# Shaping a nanobody interface with peptide methionine sulfoxide reductase

An aspartate sits in a surface loop of peptide methionine sulfoxide reductase from Flavobacteriaceae, flanked by a serine and a phenylalanine. With nearby tyrosines and a charged helix, it forms the site considered here. All structures and outcomes come from computational prediction of the interface, and none has been measured at the bench.

Target sequence: MMLPYLNSIPEGFCKGFYNKTPYRITKQIFNKGKSGKIFAEASDGSDFISLNYYITKRGFLLKPCEMASEKVVHFLRNITLCNETLSRENHLQK

Starting nanobody: QVQLVESGGGLVQPGRSLRLSCAASGYTVSSYDTAWYRQAPGKQRELVASILRDGYLIYADSVKGRFTISRDNGKNTVYLQMNSLKPEDTAVYYCNVGALRYWGQGTQVTVSS

Computed backbone of the complex, before any changes:
């Protein structure tokens, strides 16, 4: 089930880790949340992820850009998001 | 410079096997995801198999159980073992490293009955 992994990524910019490599992640939301785009790029240039997605009554549709659907699924299931880190940084800024 | 060279294609009868090689230079194959794509005349390029840098393996449904992708880090080469070949497997096969935006020149596989 991919929707929880997708929903854990905040709109806009965030960072995460995958395969011991930092990634910069951008999520854009369209169509009142029913579609969006995710682009992620490894900081060392070793990888990138690009996909469109659509949320329908029957479920989640994943449309990767020139890469295997299973590659994108593997990334989404195995990334550790830095939302916790960003929240901690914002907390510490006070 | 980064280079990808495919080899191992040919003309074979249905049911036979071929092993394709994607020899890489200018980078380390274990540091990047590698994919094999194929394109038949008049058709869009389609994924065949991929080996991710963490070792995770991906196959198109049409080749599962017949094709095996593997990586030999000592030879800096990715292989596609193609067993039980069918006429539908006829295509030019390309290896690709998307993160480096590199494609090989392609190798022709023809399976004719």
């Amino acid at each position: 089930m991919m929707l929880p992994y997708l929903n854990s990524i905040p709109e806009g910019f965030c960072k995460g880790f995958y395969n011991k490599t930092p990634y910069r992640i951008t999520k854009q939301i369209f169509n009142k949340g029913k579609s969006g785009k995710i682009f992620a790029e490894a900081s060392d240039g070793s990888d990138f992820i690009s996909l469109n997605y659509y949320i329908t009554k029957r479920g989640f549709l994943l449309k990767p850009c020139e890469m295997a659907s299973e590659k994108v699924v593997h990334f989404l299931r195995n990334i550790t998001l830095c939302n916790e880190t960003l929240s901690r940084e914002n907390h510490l800024q006070k | 410079q980064v280079q990808l060279v495919e080899s191992g294609g040919g003309l074979v009868q249905p049911g036979r096997s071929l092993r394709l090689s994607c020899a890489a230079s200018g980078y380390t194959v274990s540091s990047y995801d590698t994919a094999w794509y194929r394109q038949a005349p008049g058709k869009q390029r389609e994924l065949v198999a991929s080996i991710l840098r963490d070792g995770y393996l991906i196959y198109a449904d049409s080749v599962k159980g017949r094709f095996t992708i593997s990586r030999d880090n000592g030879k800096n080469t990715v292989y596609l073992q193609m067993n039980s070949l069918k006429p539908e497997d006829t295509a030019v096969y390309y290896c690709n490293v998307g993160a480096l935006r590199y494609w090989g020149q392609g190798t022709q596989v023809t399976v004719s009955s």

Numbering runs sequentially along each chain, without an antibody scheme. At the start, binder Arg53 forms a salt bridge with that aspartate, target Asp47. Binder Leu52, Tyr56 and Ile58, also in CDR2, lie against the target helix carrying Glu70, Lys71 and His74, while CDR1 and CDR3 meet the Asp47 loop. Every mutation is in the binder, and each candidate is compared with its parent, the best design so far.

## CDR1 and CDR2 around the aspartate loop

Candidate 1 combines Asp33Thr in CDR1 with Arg53Asn in CDR2, and predicted affinity falls sharply. In the parent, Asp33 pairs with target Lys71 and Arg53 with target Asp47. Neutral replacements cannot form these salt bridges, which may explain the loss, but the candidate has no reliable pose to inspect.

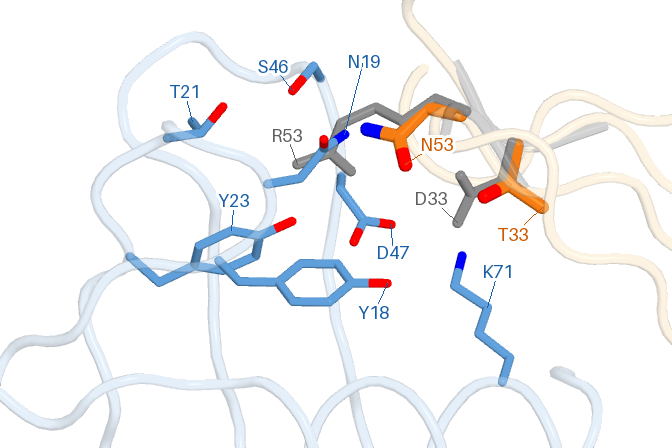
Asp33Thr and Arg53Asn are overlaid on the parent's pose near target Asp47 and Lys71, with old side chains gray, new ones orange and target residues blue. Here and below, any dashes link polar atoms that lie close in one sampled model; the text goes by what most predictions agree on, which may be fewer bonds.

Candidate 2, Arg53Ser alone, scores far below the parent. Besides its salt bridge, the arginine hydrogen-bonds to target Tyr23 and rests against target Asn19. Serine is probably too short to replace these contacts, and no other mutation compensates.

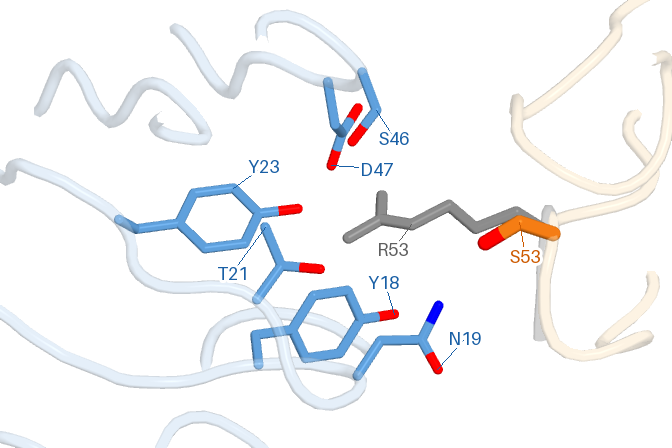
Arg53Ser is overlaid on the parent's pose near target Tyr23 and Asp47.

With Tyr32Glu and Asp54Glu, candidate 3 has much lower predicted affinity. The parent's Tyr32 lies against target Ser46, and its Asp54 hydrogen-bonds to target Tyr18 and His74. Either added negative charge beside an acidic loop or excess length at position 54 could be responsible.

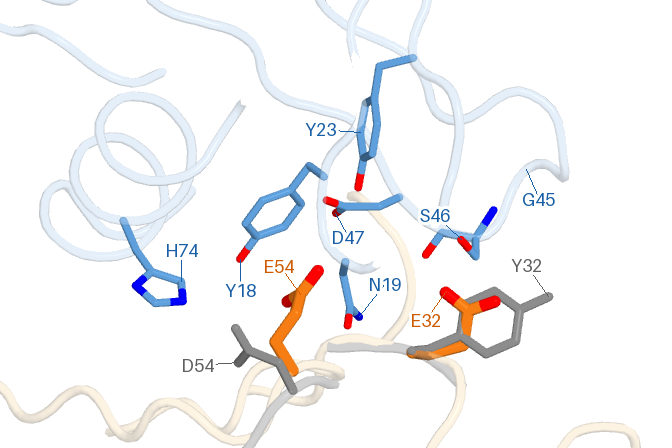
Tyr32Glu and Asp54Glu are superimposed on the parent near target Tyr18, Ser46 and His74.

Candidate 4 carries Ser31Gly, Tyr32Arg and Arg53Asn, and predicted affinity rises. Binder Arg32 keeps the contact with target Ser46 and adds a salt bridge to target Asp44. Binder Asn53 gives up the bridge to target Asp47, instead meeting target Tyr18 and making a backbone hydrogen bond with target Asn19. Position 31 loses only a glancing contact. A positive charge suits the acidic loop, though no single mutation can take the credit. All three are carried forward.

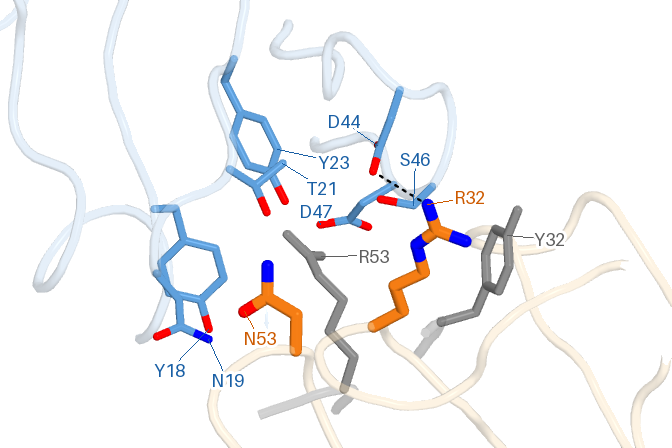
Tyr32Arg and Arg53Asn appear with target Tyr18, Asn19, Asp44 and Ser46.

## The helix face and neighboring contacts

Candidate 5 makes Leu52Val, and computed binding goes down steeply. The leucine lies across target Lys71 and His74. Valine is also hydrophobic, but it is shorter and branches closer to the backbone, so it probably cannot reach the same surface.

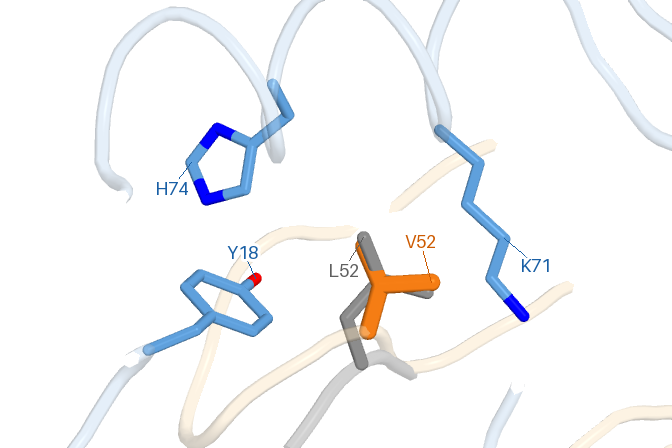
Leu52Val is overlaid on the parent's pose beside target Lys71 and His74.

Candidate 6 pairs Tyr56Val with Gly98Tyr in CDR3, a combination expected to hurt greatly. The parent's Tyr56 hydrogen-bonds to target Glu70 and leans on target His74, while its Gly98 just grazes target Ser46. Losing a ring and hydroxyl at the helix may matter, as may crowding at the loop.

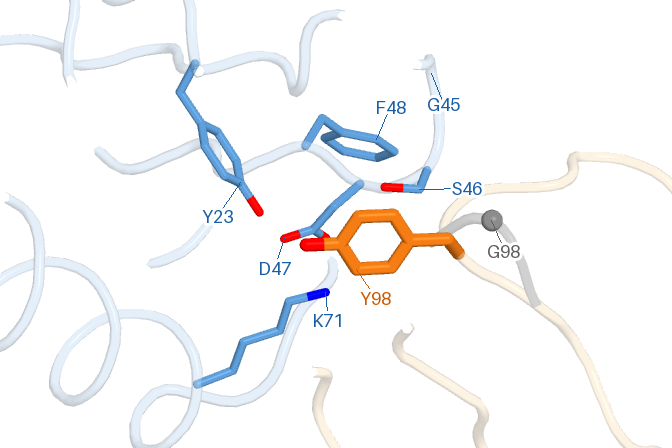
Gly98Tyr is superimposed on the parent near target Ser46, Asp47 and Phe48.

Arg32His and Asp54His put candidate 7 far below the parent in predicted affinity. Histidine is mostly neutral, so it is unlikely to preserve the salt bridge from position 32 to target Asp44. At position 54, its ring may also disturb the hydrogen bonds to target Tyr18 and His74.

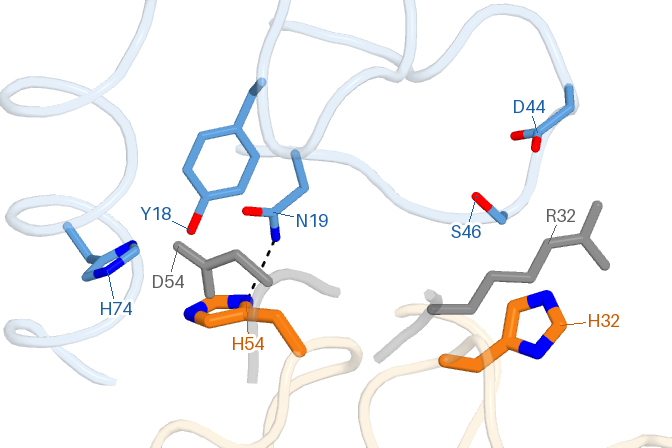
Arg32His and Asp54His appear with target Tyr18, Asp44 and His74.

Candidate 8 carries only Asp54Ser, and predicted affinity is much lower. The aspartate nestles among target Tyr18, Asn19 and His74, hydrogen-bonding to the tyrosine and histidine. In this parent, a lone hydroxyl apparently cannot stand in for the carboxylate, although no dependable pose emerges to confirm that.

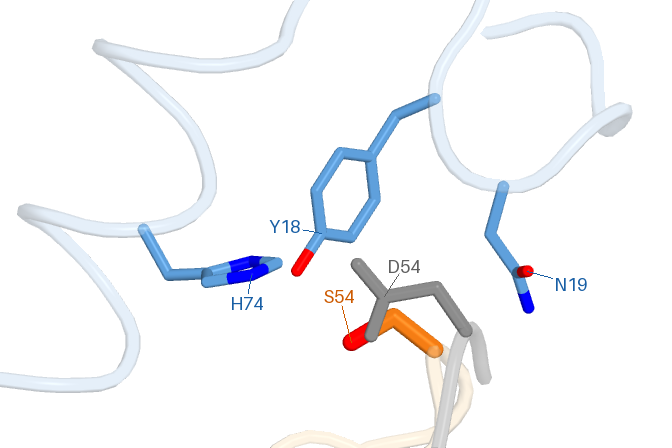
Asp54Ser is shown beside target Tyr18, Asn19 and His74.

In candidate 9, Ile58Arg, Gly98Tyr and Arg101Thr send computed binding sharply down. The parent's Ile58 rests on target Glu70 and Lys71, and its Arg101 hydrogen-bonds to the backbone of target Gly45. Positive charge near the lysine, bulk at position 98 and loss of that hydrogen bond are all plausible causes.

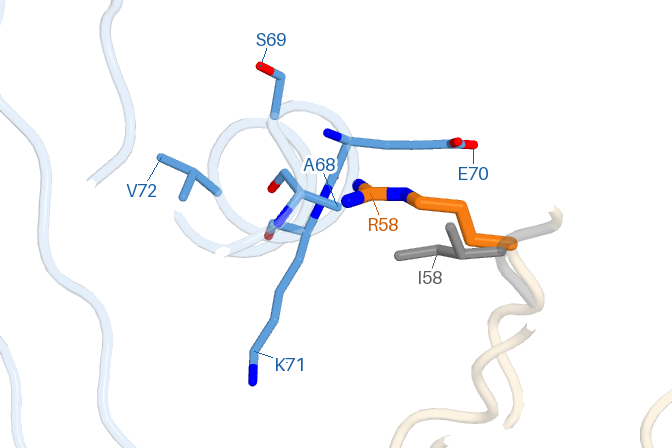
Ile58Arg is overlaid on the parent's pose beside target Glu70 and Lys71.

Candidate 10 alters CDR2 with Asn53Phe, Asp54Asn and Leu57His, and scores far below the parent. Binder Leu57 only brushes target Glu70, whereas Asn53 and Asp54 engage target Tyr18 and Asn19. A large ring and a lost charge could upset this polar cluster, but the effects cannot be separated.

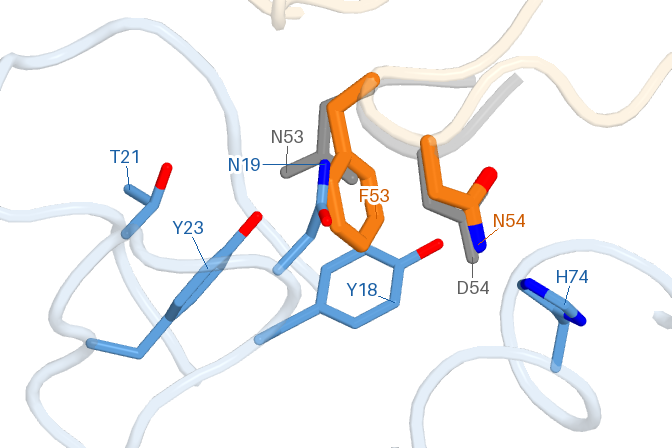
Asn53Phe and Asp54Asn are superimposed on the parent near target Tyr18, Asn19 and His74.

## CDR3 against the target loops

With Leu100Asn in candidate 11, predicted affinity falls a long way. The parent's leucine lies against target Glu66. Even a charged residue offers nonpolar methylene groups for packing, and polar asparagine may cover them less well.

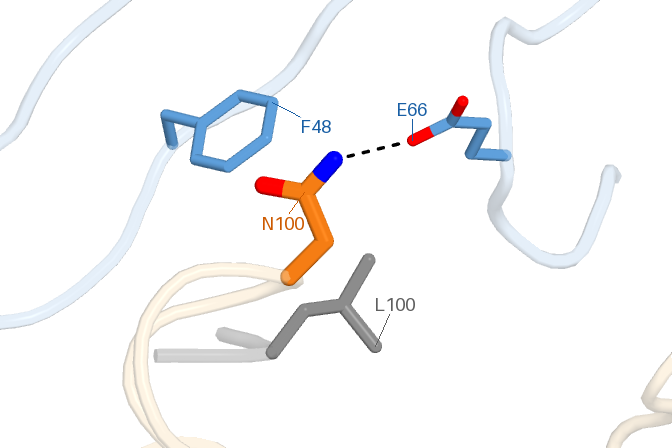
Leu100Asn appears with target Phe48 and Glu66.

Gly98Glu, in candidate 12, is expected to hurt severely. The glycine makes only faint contact with target Ser46. Glutamate brings both bulk and negative charge toward the loop bearing target Asp47, and either could be costly.

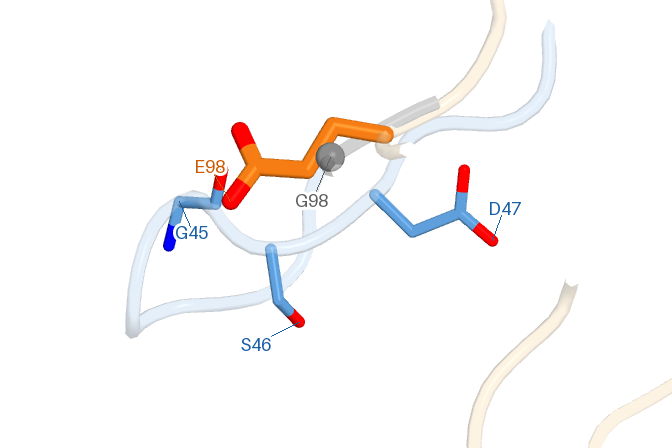
Gly98Glu is shown beside target Gly45, Ser46 and Asp47.

Candidate 13 makes Gly98His, and computed binding goes far down. Since a mostly neutral side chain also fails beside target Ser46, charge alone is an unlikely explanation. The position probably needs the small size or backbone freedom of glycine.

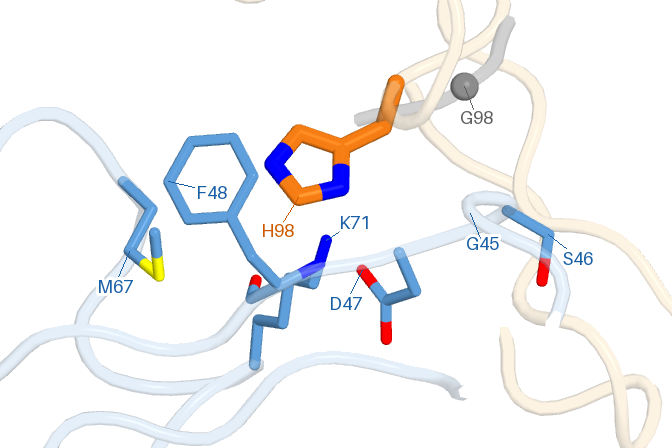
Gly98His is overlaid on the parent's pose near target Ser46, Asp47 and Phe48.

## The polar center

Candidate 14 combines Asp33Thr with Asp54Ser, and predicted affinity is higher. The parent's Asp33 pairs with target Lys71 but sits close to the like charge of target Asp47. Threonine gives up the salt bridge, hydrogen-bonds to that aspartate and makes a backbone-to-backbone hydrogen bond with target Ser46. Binder Ser54 keeps the bond to target Tyr18 and exchanges target His74 for a backbone bond with target Asn19. Nearby, binder Asn53 gains a hydrogen bond to target Ser46, while binder Arg32 loses its salt bridge.

Only Asp33Thr separates this design from candidate 8, so threonine helps in this setting, plausibly by relieving repulsion. Candidate 1 shows that it does not guarantee a gain among other neighbors. Both mutations enter the parent.

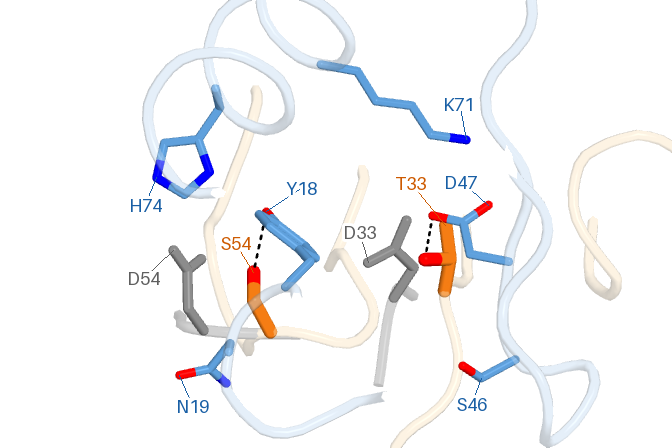
Asp33Thr and Asp54Ser appear with target Tyr18, Asn19, Ser46 and Asp47.

Candidate 15, with Asn53Thr and Arg101Tyr, scores far below this parent. Binder Asn53 now hydrogen-bonds to target Tyr23 and Ser46, whereas binder Arg101 has no lasting contact. Threonine may be unable to span the amide's partners, though the new tyrosine could also contribute.

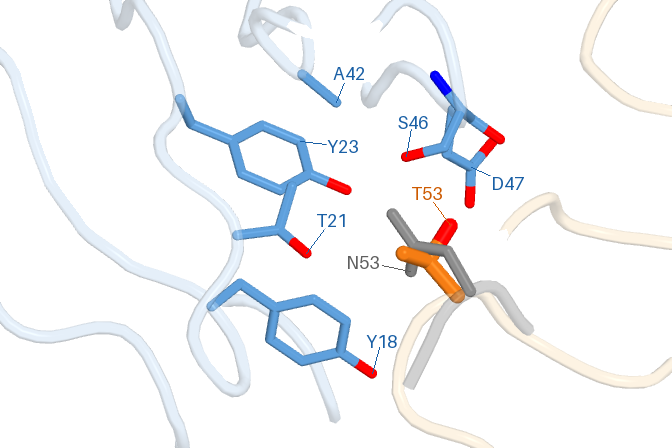
Asn53Thr is superimposed on the parent near target Tyr18, Tyr23 and Ser46.

## Along the Gly45 to Phe48 segment of the target

Candidate 16 makes Ala99Gly in CDR3, and computed binding goes up. Alanine presses against target Asp47 and Phe48, which glycine only skims. However, binder Leu100 now reaches target Phe48, and binder Tyr27 hydrogen-bonds to the backbone of target Gly45. Removing the methyl group may let the surrounding loops settle more closely. This candidate becomes the parent.

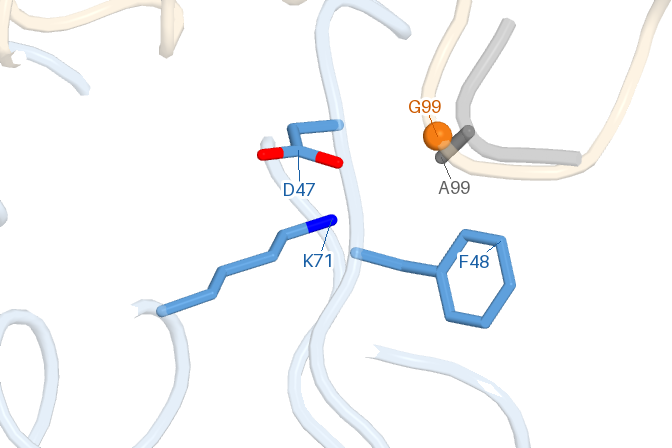
Ala99Gly is shown with target Asp47, Phe48 and Lys71.

For candidate 17, carrying Thr33Tyr, Ser54Tyr and Gly98Thr, predicted affinity is far lower. Binder Thr33 and Ser54 hydrogen-bond to target Asp47 and Tyr18, respectively, and binder Gly98 skims the target loop. All three replacements are larger, so crowding is a reasonable inference.

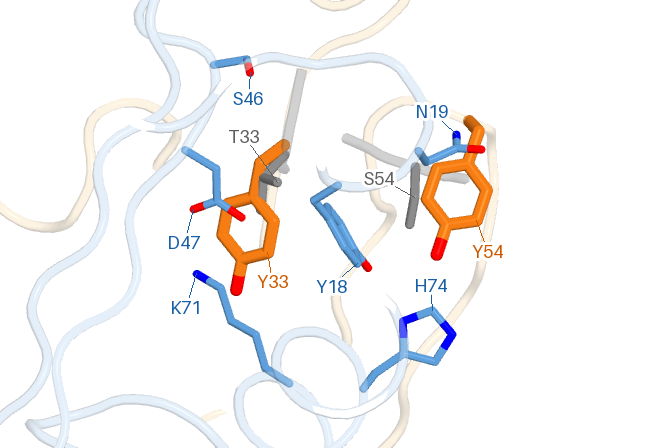
Thr33Tyr and Ser54Tyr are overlaid on the parent's pose near target Tyr18 and Asp47.

Candidate 18 has Thr33Ser and Asn53Ser, and predicted affinity falls steeply. Binder Ser33 still bonds to target Asp47 but loses the backbone pairing with target Ser46. Binder Ser53 trades the bonds to target Tyr23 and Ser46 for a backbone bond with target Asn19. The salt bridge from binder Arg32 to target Asp44 returns, suggesting that it cannot make up for a weakened central network.

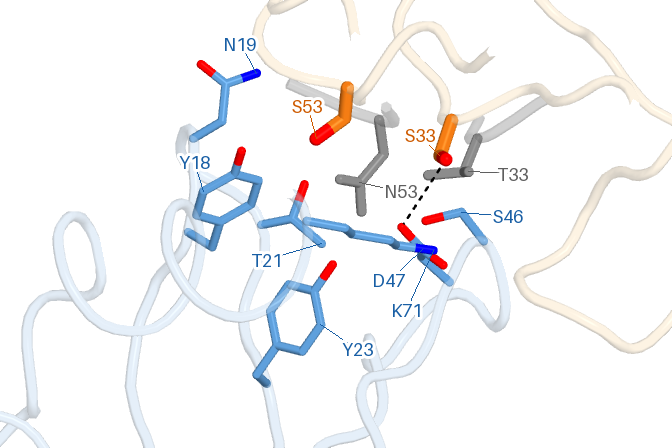
Thr33Ser and Asn53Ser appear with target Asn19, Tyr23, Ser46 and Asp47.

Candidate 19, Tyr27His in CDR1, leaves predicted affinity about the same. The hydrogen bond to target Gly45 disappears, as does the packing of binder Asn53 against target Tyr18, so neither seems essential. The parent keeps its tyrosine.

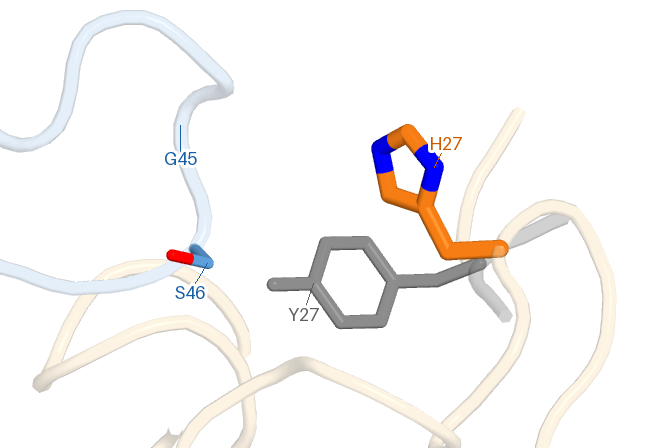
Tyr27His is shown beside target Gly45 and Ser46.

## The whole interface

The best design is candidate 16, which carries Ser31Gly, Tyr32Arg, Asp33Thr, Arg53Asn, Asp54Ser and Ala99Gly. Its predicted affinity is far higher than that of the starting nanobody, although confidence in the modelled interface is only moderate.

Final sequence: QVQLVESGGGLVQPGRSLRLSCAASGYTVSGRTTAWYRQAPGKQRELVASILNSGYLIYADSVKGRFTISRDNGKNTVYLQMNSLKPEDTAVYYCNVGGLRYWGQGTQVTVSS

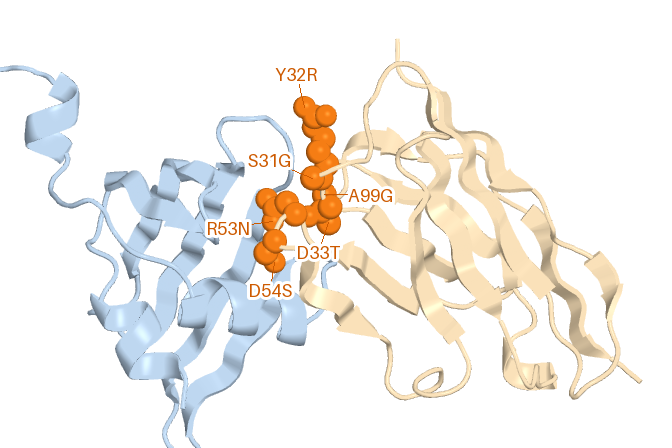
The final complex shows the target in pale blue and the binder in pale orange, with side chains that differ from the start as orange spheres.

The predictions favor compact, neutral hydrogen-bonding residues at the center: binder Thr33 against target Ser46 and Asp47, binder Asn53 between target Tyr23 and Ser46, and binder Ser54 at target Tyr18. Serine at 54 is favored only alongside Thr33. Around them, the preferred binder covers the target helix with Leu52, Tyr56 and Ile58, meets target Ser46 with Arg32, and lays Leu100 on target Phe48 and Glu66. Glycine suits binder positions 98 and 99, while position 27 accepts tyrosine or histidine.

The predictions disfavor a side chain at binder position 98, valine at 52 and asparagine at 100. Less directly, the combined mutations argue against negative charge facing the acidic loop, aromatic bulk at 33, 53 or 54, and trimming both 33 and 53 to serine.